# Nanobody design against a bacterial DNA polymerase beta-like region

The target is the beta-like region of a bacterial DNA polymerase: MAEIAASIRNSVDLFLAAVKTSYPLTAAYLYGSYAKGTATPWSDIDLALILRTFLHDPYEDQVSLMRLAARIDDRIEPLPFTEDTFTPNNPLVYEIQRYGIPWHDESLASDKPRKISHV

The starting nanobody, numbered sequentially rather than by an antibody scheme: QVQLVESGGGLVQAGDSLRLSCAASGRTSSRLAMGWFRQALGKEREFVAVITWSGGRTYYTDSVKGRFTISRDNAKNTVYLQMNSLKPEDTAVYYCARGLILLRRGQPPTLIPEYWGQGTQVTVSS

Modelled complex:
């Protein structure tokens, strides 16, 4: 499927490492143009962040995560969820679950299927 | 399961005020935002207003700014829409919604609804 450039992968990995220091992150998904293979160098890096719980609420946590992203790579657009809000009743979640790319980081606790090898 | 029940709709005259209520019941809150959409006959459903779970942030579509006020009472799990200076153009079915606010750099906030109410009719005669 879509190949993710090394510089993008590095930015996302650095961001997720920083998120884990303050947020109970359990999983992440890449979605949007980078997941679809239609990204340009100016495209946002859309990330769904699955948290065990919000620290404040989804709005305030999103604001804090956006500030963190801006210190690392300001193309990153984080959107926090919990398992209660990461359900297909939300039409964006439906699309992320169907077309998003699980971000594989061995430090994340995840029940998601493992990445299928691509030879 | 979350249920959203609107009330307070009705028939009023231009210039009147009306207060809509939306009571949430069911499962434990996920600290979601709540808001209002409206749909006039023959038109697409449009965003009206949203309030964060904490009540610290609000956003309104331009056509209602200064006339409508959204508020919430977390003790009652209820969100209100105070509609002042009503115009015939405000005639619509008003829907309560609960969901996530999406923030994108350089764009106004939007609401991605997860749950909808049944709707309440507001009719403003001239």
């Amino acid at each position: 499927m879509a190949e993710i450039a090394a510089s993008i992968r590095n930015s996302v990995d650095l961001f997720l490492a920083a998120v884990k220091t303050s947020y109970p992150l359990t999983a992440a998904y890449l979605y949007g143009s980078y997941a679809k293979g239609t990204a340009t160098p100016w495209s946002d890096i859309d990330l769904a962040l699955i948290l065990r719980t919000f620290l404040h609420d989804p709005y305030e946590d999103q604001v804090s995560l956006m500030r963190l992203a801006a210190r690392i790579d300001d193309r990153i657009e984080p959107l926090p969820f919990t398992e209660d809000t990461f359900t297909p009743n939300n039409p964006l979640v439906y699309e992320i679950q169907r077309y998003g790319i699980p971000w594989h980081d061995e430090s994340l606790a995840s029940d998601k299927p493992r990445k299928i090898s691509h030879v | 399961q979350v249920q959203l029940v609107e009330s307070g709709g009705g028939l009023v005259q231009a210039g009147d005020s009306l207060r809509l209520s939306c009571a949430a019941s069911g499962r434990t809150s996920s600290r979601l935002a709540m808001g209002w959409f409206r749909q006039a006959l023959g038109k697409e459903r449009e965003f009206v207003a949203v309030i964060t779970w904490s009540g610290g942030r609000t956003y309104y579509t331009d056509s209602v700014k200064g006339r409508f006020t959204i508020s919430r009472d977390n003790a009652k799990n209820t969100v209100y829409l105070q509609m002042n200076s009503l115009k015939p153009e405000d005639t619509a079915v008003y829907y309560c919604a609960r969901g996530l606010i999406l923030l994108r750099r350089g764009q106004p906030p939007t609401l991605i609804p997860e749950y909808w109410g049944q709707g309440t009719q507001v009719t403003v005669s001239s």

All structures and binding outcomes here are predictions from modelled interfaces, not measurements.

## 1. I112S

The CDR3 edit I112S is predicted to weaken binding. In the parent (the best design so far), I112 packs against target P91 and L92. Serine replaces this with backbone and side-chain hydrogen bonds to target N90, and binder R105 loses its packing on target M66. Here the polar contacts apparently do not repay the lost packing.

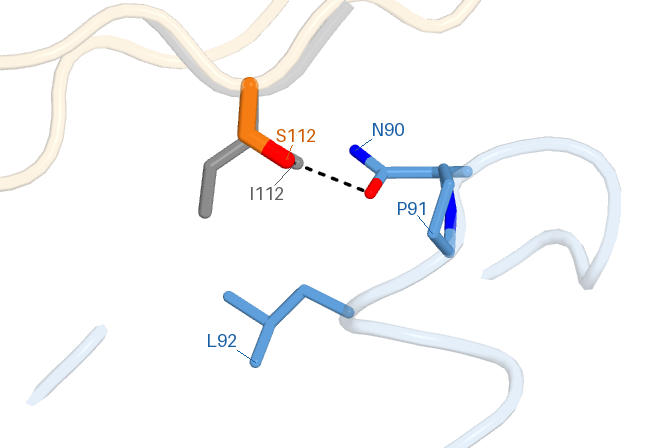
I112S, with the old side chain in gray, the new one in orange, and target N90, P91 and L92 in blue. Dashes in these pictures mark polar contacts in a single prediction; the discussion ignores those that don't recur across predictions.

## 2. T52I

T52I, in CDR2, is predicted to be strongly deleterious. Both side chains rest on target Y59, but the surroundings change. Binder S54 gains contacts with target D57, while binder W53, R105 and I112 lose packing on target D57, M66 and P91, respectively. The larger isoleucine may push the binder out of its close fit.

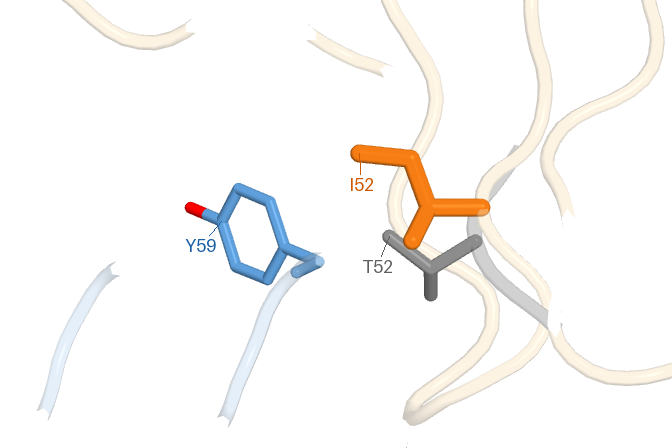
T52I beside target Y59.

## 3. R57G

The CDR2 edit R57G is expected to help, and this mutant becomes the parent. Arginine lies against target Y59, which glycine only grazes, but binder S54 now forms backbone and side-chain hydrogen bonds with target D57. Removing the long side chain may let CDR2 settle closer to that aspartate.

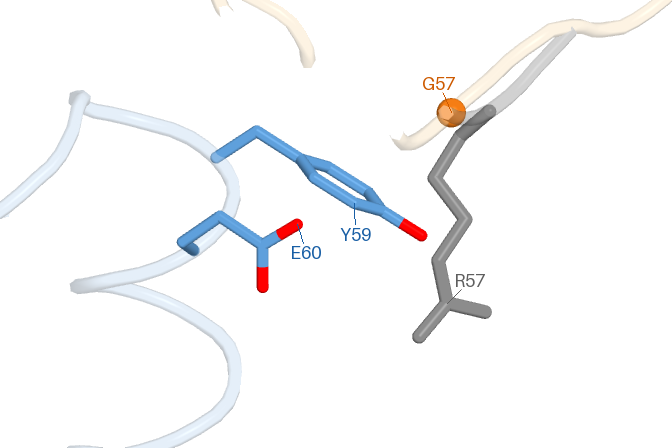
R57G with target Y59 and E60.

## 4. G56D and R105M

With G56D in CDR2 and R105M in CDR3, the modelled interaction gets much weaker, and no reliable pose emerges. Parent R105 hydrogen-bonds to the backbone of target M66, D74 and I76 and forms a salt bridge with E77, a network that methionine's side chain cannot reproduce. G56D also puts an acid near target E60. Either edit could be responsible.

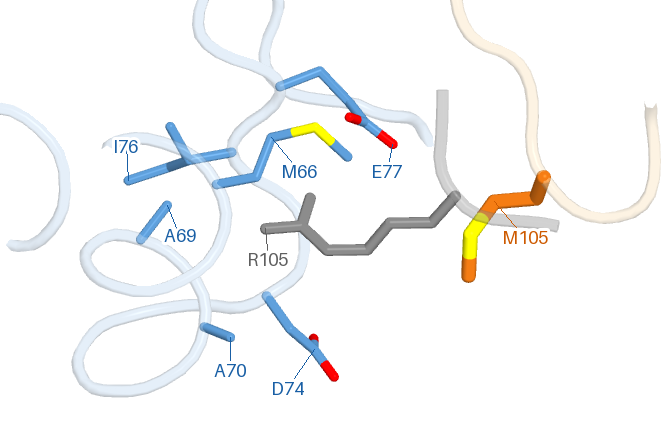
R105M laid onto the parent's pose, with target M66, D74, I76 and E77.

## 5. R31Y and R104N

Together, R31Y in CDR1 and R104N in CDR3 are predicted to weaken binding sharply, leaving the pose uncertain. Parent R31 hydrogen-bonds to the backbone of target H56 and packs on D57, while R104 forms salt bridges with target D44 and D46. Both edits remove positive charge facing acidic residues, a plausible cost that cannot be divided between them.

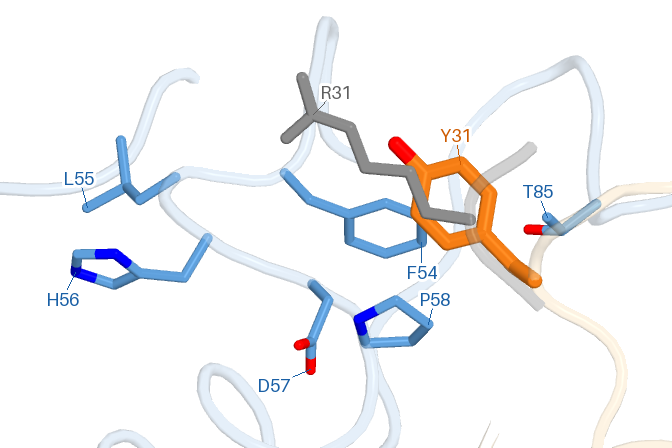
R31Y with target H56, D57 and their neighbours.

## 6. I112S

On the parent carrying R57G, I112S is again expected to hurt. Packing on target P91 and L92 gives way to hydrogen bonds with N90, as before. Binder L102 picks up target L92, but binder L100 loses target L79 and binder S54 loses a hydrogen bond to target D57. The exchange still seems a poor one in this setting.

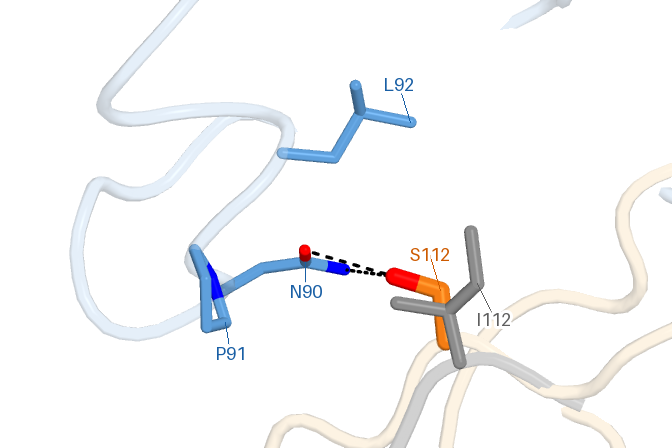
I112S with target N90, P91 and L92.

## 7. E114K

The predicted effect of E114K, in CDR3, is strongly negative. Glutamate hydrogen-bonds to target T87 and packs on N89 and N90, whereas lysine reaches the backbone of target D84, a residue binder S30 now also contacts. Binder L100, I101 and I112 lose contacts with target L79, Q62 and P91, respectively. Letting go of the target's T87–N90 loop may loosen CDR3 more widely.

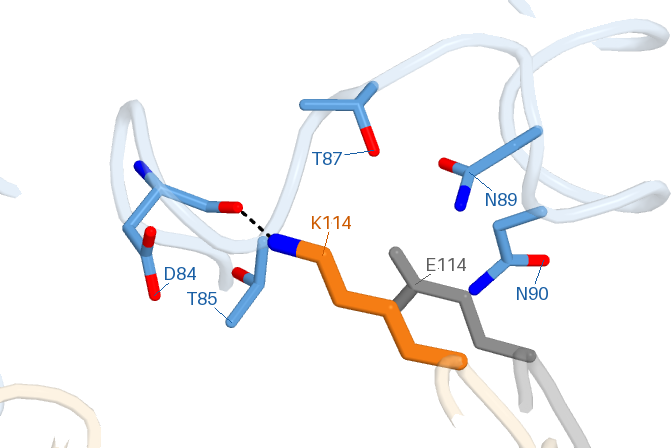
E114K with target D84, T87, N89 and N90.

## 8. S54R

S54R, in CDR2, is predicted to be deleterious. Arginine forms a salt bridge with target E60 but gives up serine's backbone and side-chain hydrogen bonds to target D57. A charge pair on a long, flexible side chain seems to be worth less than that close attachment.

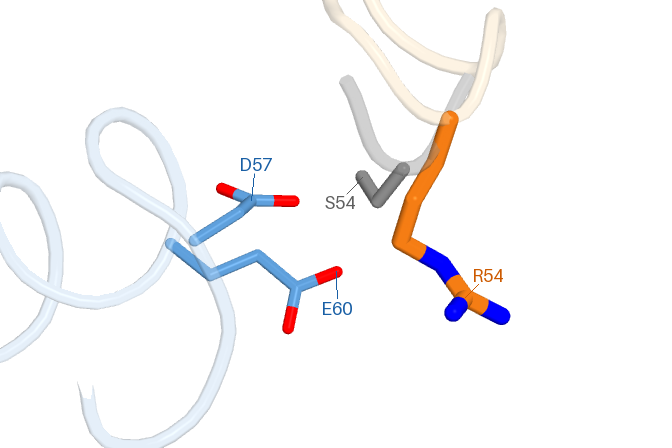
S54R with target D57 and E60.

## 9. T52S

T52S is predicted to strengthen binding and is carried forward into the parent. Serine packs on target Y59 just as threonine does, so the contacts do not explain the gain. Given the result with isoleucine, one reading is that space is tight and shedding a methyl group eases the fit.

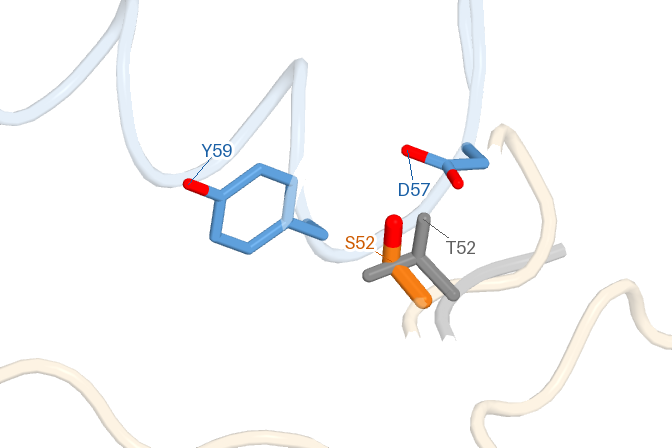
T52S with target D57 and Y59.

## 10. E114K

With S52 in place, E114K still makes the modelled interaction weaker, though less severely. Lysine again abandons target T87, N89 and N90 for the backbone of D84. Binder S30 and L100 gain contacts with target D84 and T85, while binder R104 and I112 lose packing on target E77 and P91. The repeat suggests that this position needs its hold on N89 and N90.

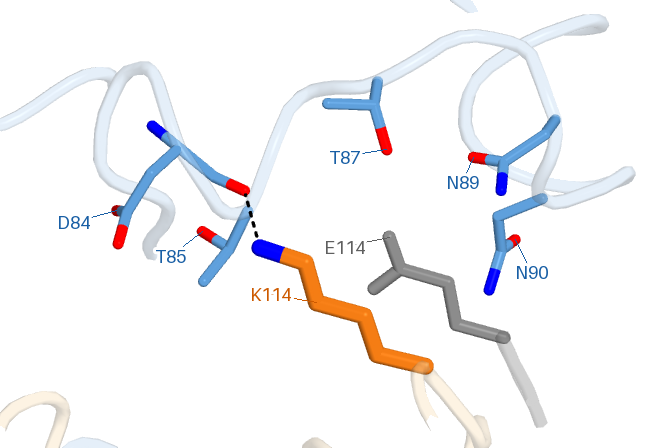
E114K with target D84, T85, T87, N89 and N90.

## 11. S29D

The CDR1 edit S29D is predicted to be neutral and is not kept. Serine has no stable contact with the target. Aspartate brings a like charge near target D84, but this peripheral position probably leaves enough room and solvent to soften the repulsion.

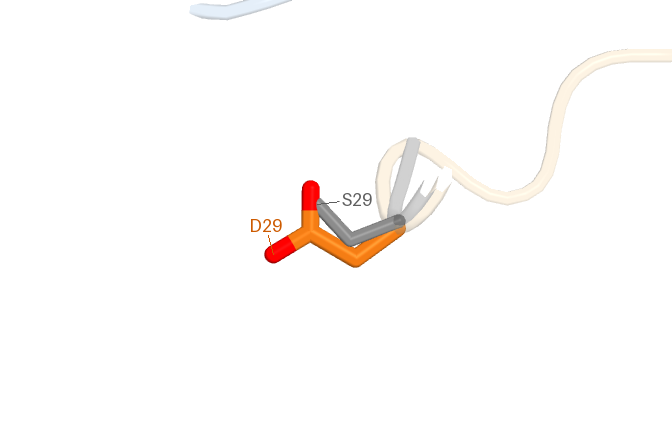
S29D, with no target residue close enough to be drawn.

## 12. G56F

G56F is expected to make little difference, so the parent keeps glycine. Glycine only brushes target Y59 and E60, while phenylalanine packs on E60. There appears to be room for a ring, but a charged glutamate offers it little hydrophobic reward.

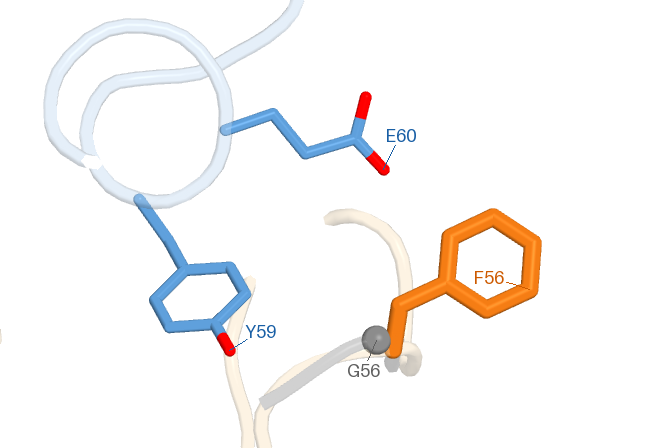
G56F with target Y59 and E60.

## 13. S52Y

S52Y is expected to hurt substantially. Tyrosine still packs on target Y59, but the binder's own Y59 loses its hydrogen bond and packing with that residue, and binder S54 loses its backbone hydrogen bond to target D57. New packing by binder R31 on target F54 and P58, and by binder L100 on target N90, does not compensate. As with isoleucine, bulk at 52 seems to displace useful neighbours.

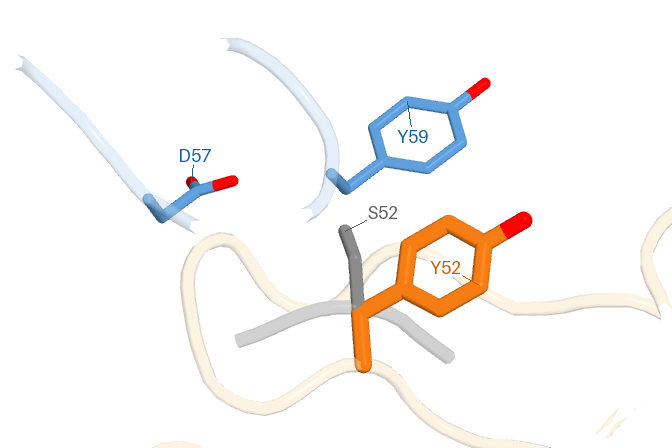
S52Y with target D57 and Y59.

## 14. S54R

On the parent carrying S52, the predicted effect of S54R is neutral, and serine stays. Arginine again pairs with target E60, but now it also keeps the backbone hydrogen bond to target D57 and packs on H56, D57 and E60. Retaining D57 may be why the earlier penalty disappears.

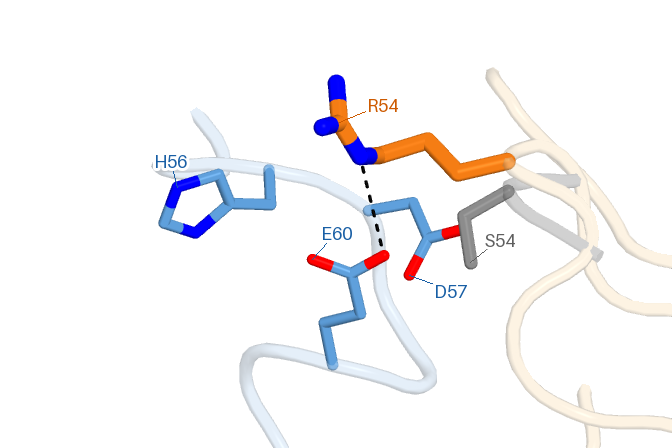
S54R with target H56, D57 and E60.

## 15. I112S and E114Y

Combining I112S with E114Y is predicted to be beneficial, and the new parent carries both. S112 again trades packing on target P91 and L92 for hydrogen bonds to N90. Y114 gives up glutamate's bond to target T87 but keeps the packing on N89 and N90, adds packing on T85, and hydrogen-bonds to the T85 backbone and, through its own backbone, to N89. Binder I101 loses its backbone bond to target Q62.

Since I112S alone is unfavorable on earlier parents, the tyrosine may supply the gain, or the two may cooperate along this target loop. No mutant isolates E114Y.

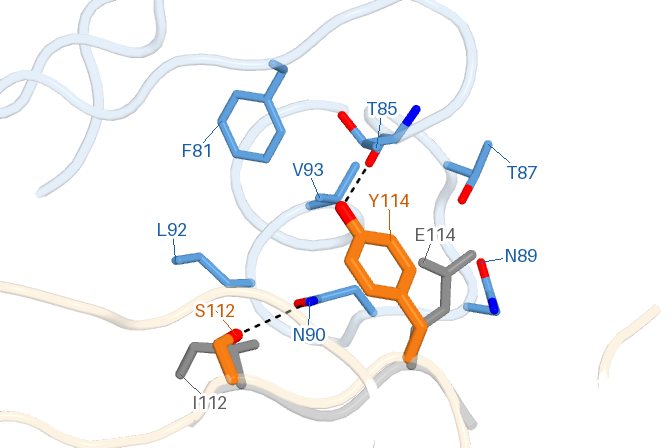
E114Y and I112S with target T85, T87, N89, N90 and L92.

## 16. S112V

S112V is predicted to weaken binding, so serine is retained. Valine loses the hydrogen bonds to target N90 and packs on target L79, F81 and L92, but the binder also adopts a different pose, which makes a local explanation uncertain. Hydrophobicity at 112 is not enough in itself, and alongside Y114 the N90 bonds may help hold CDR3 in place.

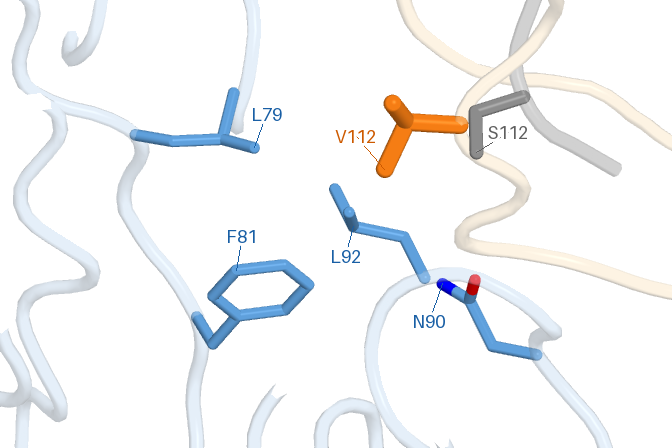
S112V with target L79, F81, N90 and L92.

## 17. G57D and L102E

The predicted effect of G57D in CDR2 with L102E in CDR3 is strongly negative, and the mutant has no dependable pose. Parent L102 packs on target L79 and L92, a nonpolar surface where burying glutamate should be costly. G57D replaces a glycine that skims target Y59 with an acid near target E60. Their separate effects are unknown.

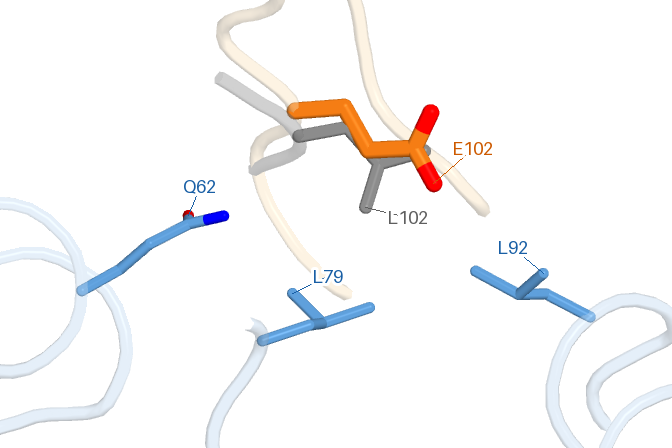
L102E laid onto the parent's pose, with target Q62, L79 and L92.

## Final design and target preferences

The best design is mutant 15, which carries T52S, R57G, I112S and E114Y. It has a confidently modelled interface and is predicted to bind much more strongly than the start.

Final sequence: QVQLVESGGGLVQAGDSLRLSCAASGRTSSRLAMGWFRQALGKEREFVAVISWSGGGTYYTDSVKGRFTISRDNAKNTVYLQMNSLKPEDTAVYYCARGLILLRRGQPPTLSPYYWGQGTQVTVSS

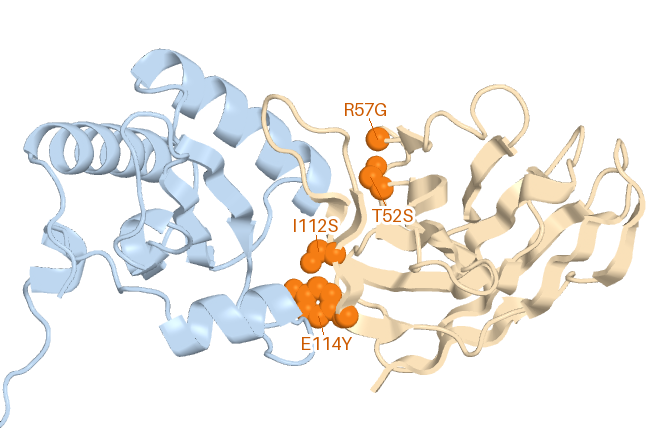
The final complex, with the target in pale blue, the binder in pale orange and the side chains that differ from the start as orange spheres.

The predictions favor a CDR3 that pairs hydrophobic packing with positive charge. Binder L100 through L103 cover target P58, Y59, Q62, M66, L79, F81 and L92, while binder R104 meets target D44 and D46, and binder R105 holds target E77 and nearby backbone. In CDR1, R31 engages target H56 and D57. The evidence for keeping these residues comes from contacts and paired edits, not single substitutions.

In CDR2, the predictions favor small residues: serine at 52, glycine at 57, and a residue at 54, such as serine, that stays hydrogen-bonded to target D57. Binder W53 and Y59 add packing on target D57 and Y59. Along the target's T85–N90 loop, the preferred arrangement is binder S112 together with Y114. Binder positions 29 and 56 tolerate S29D and G56F without predicted gain.

The predictions argue against bulk at binder position 52, lysine at 114, and serine at 112 while 114 remains glutamate. More tentatively, they disfavor removing the interface arginines or placing acids against the target's hydrophobic patch or beside its E60.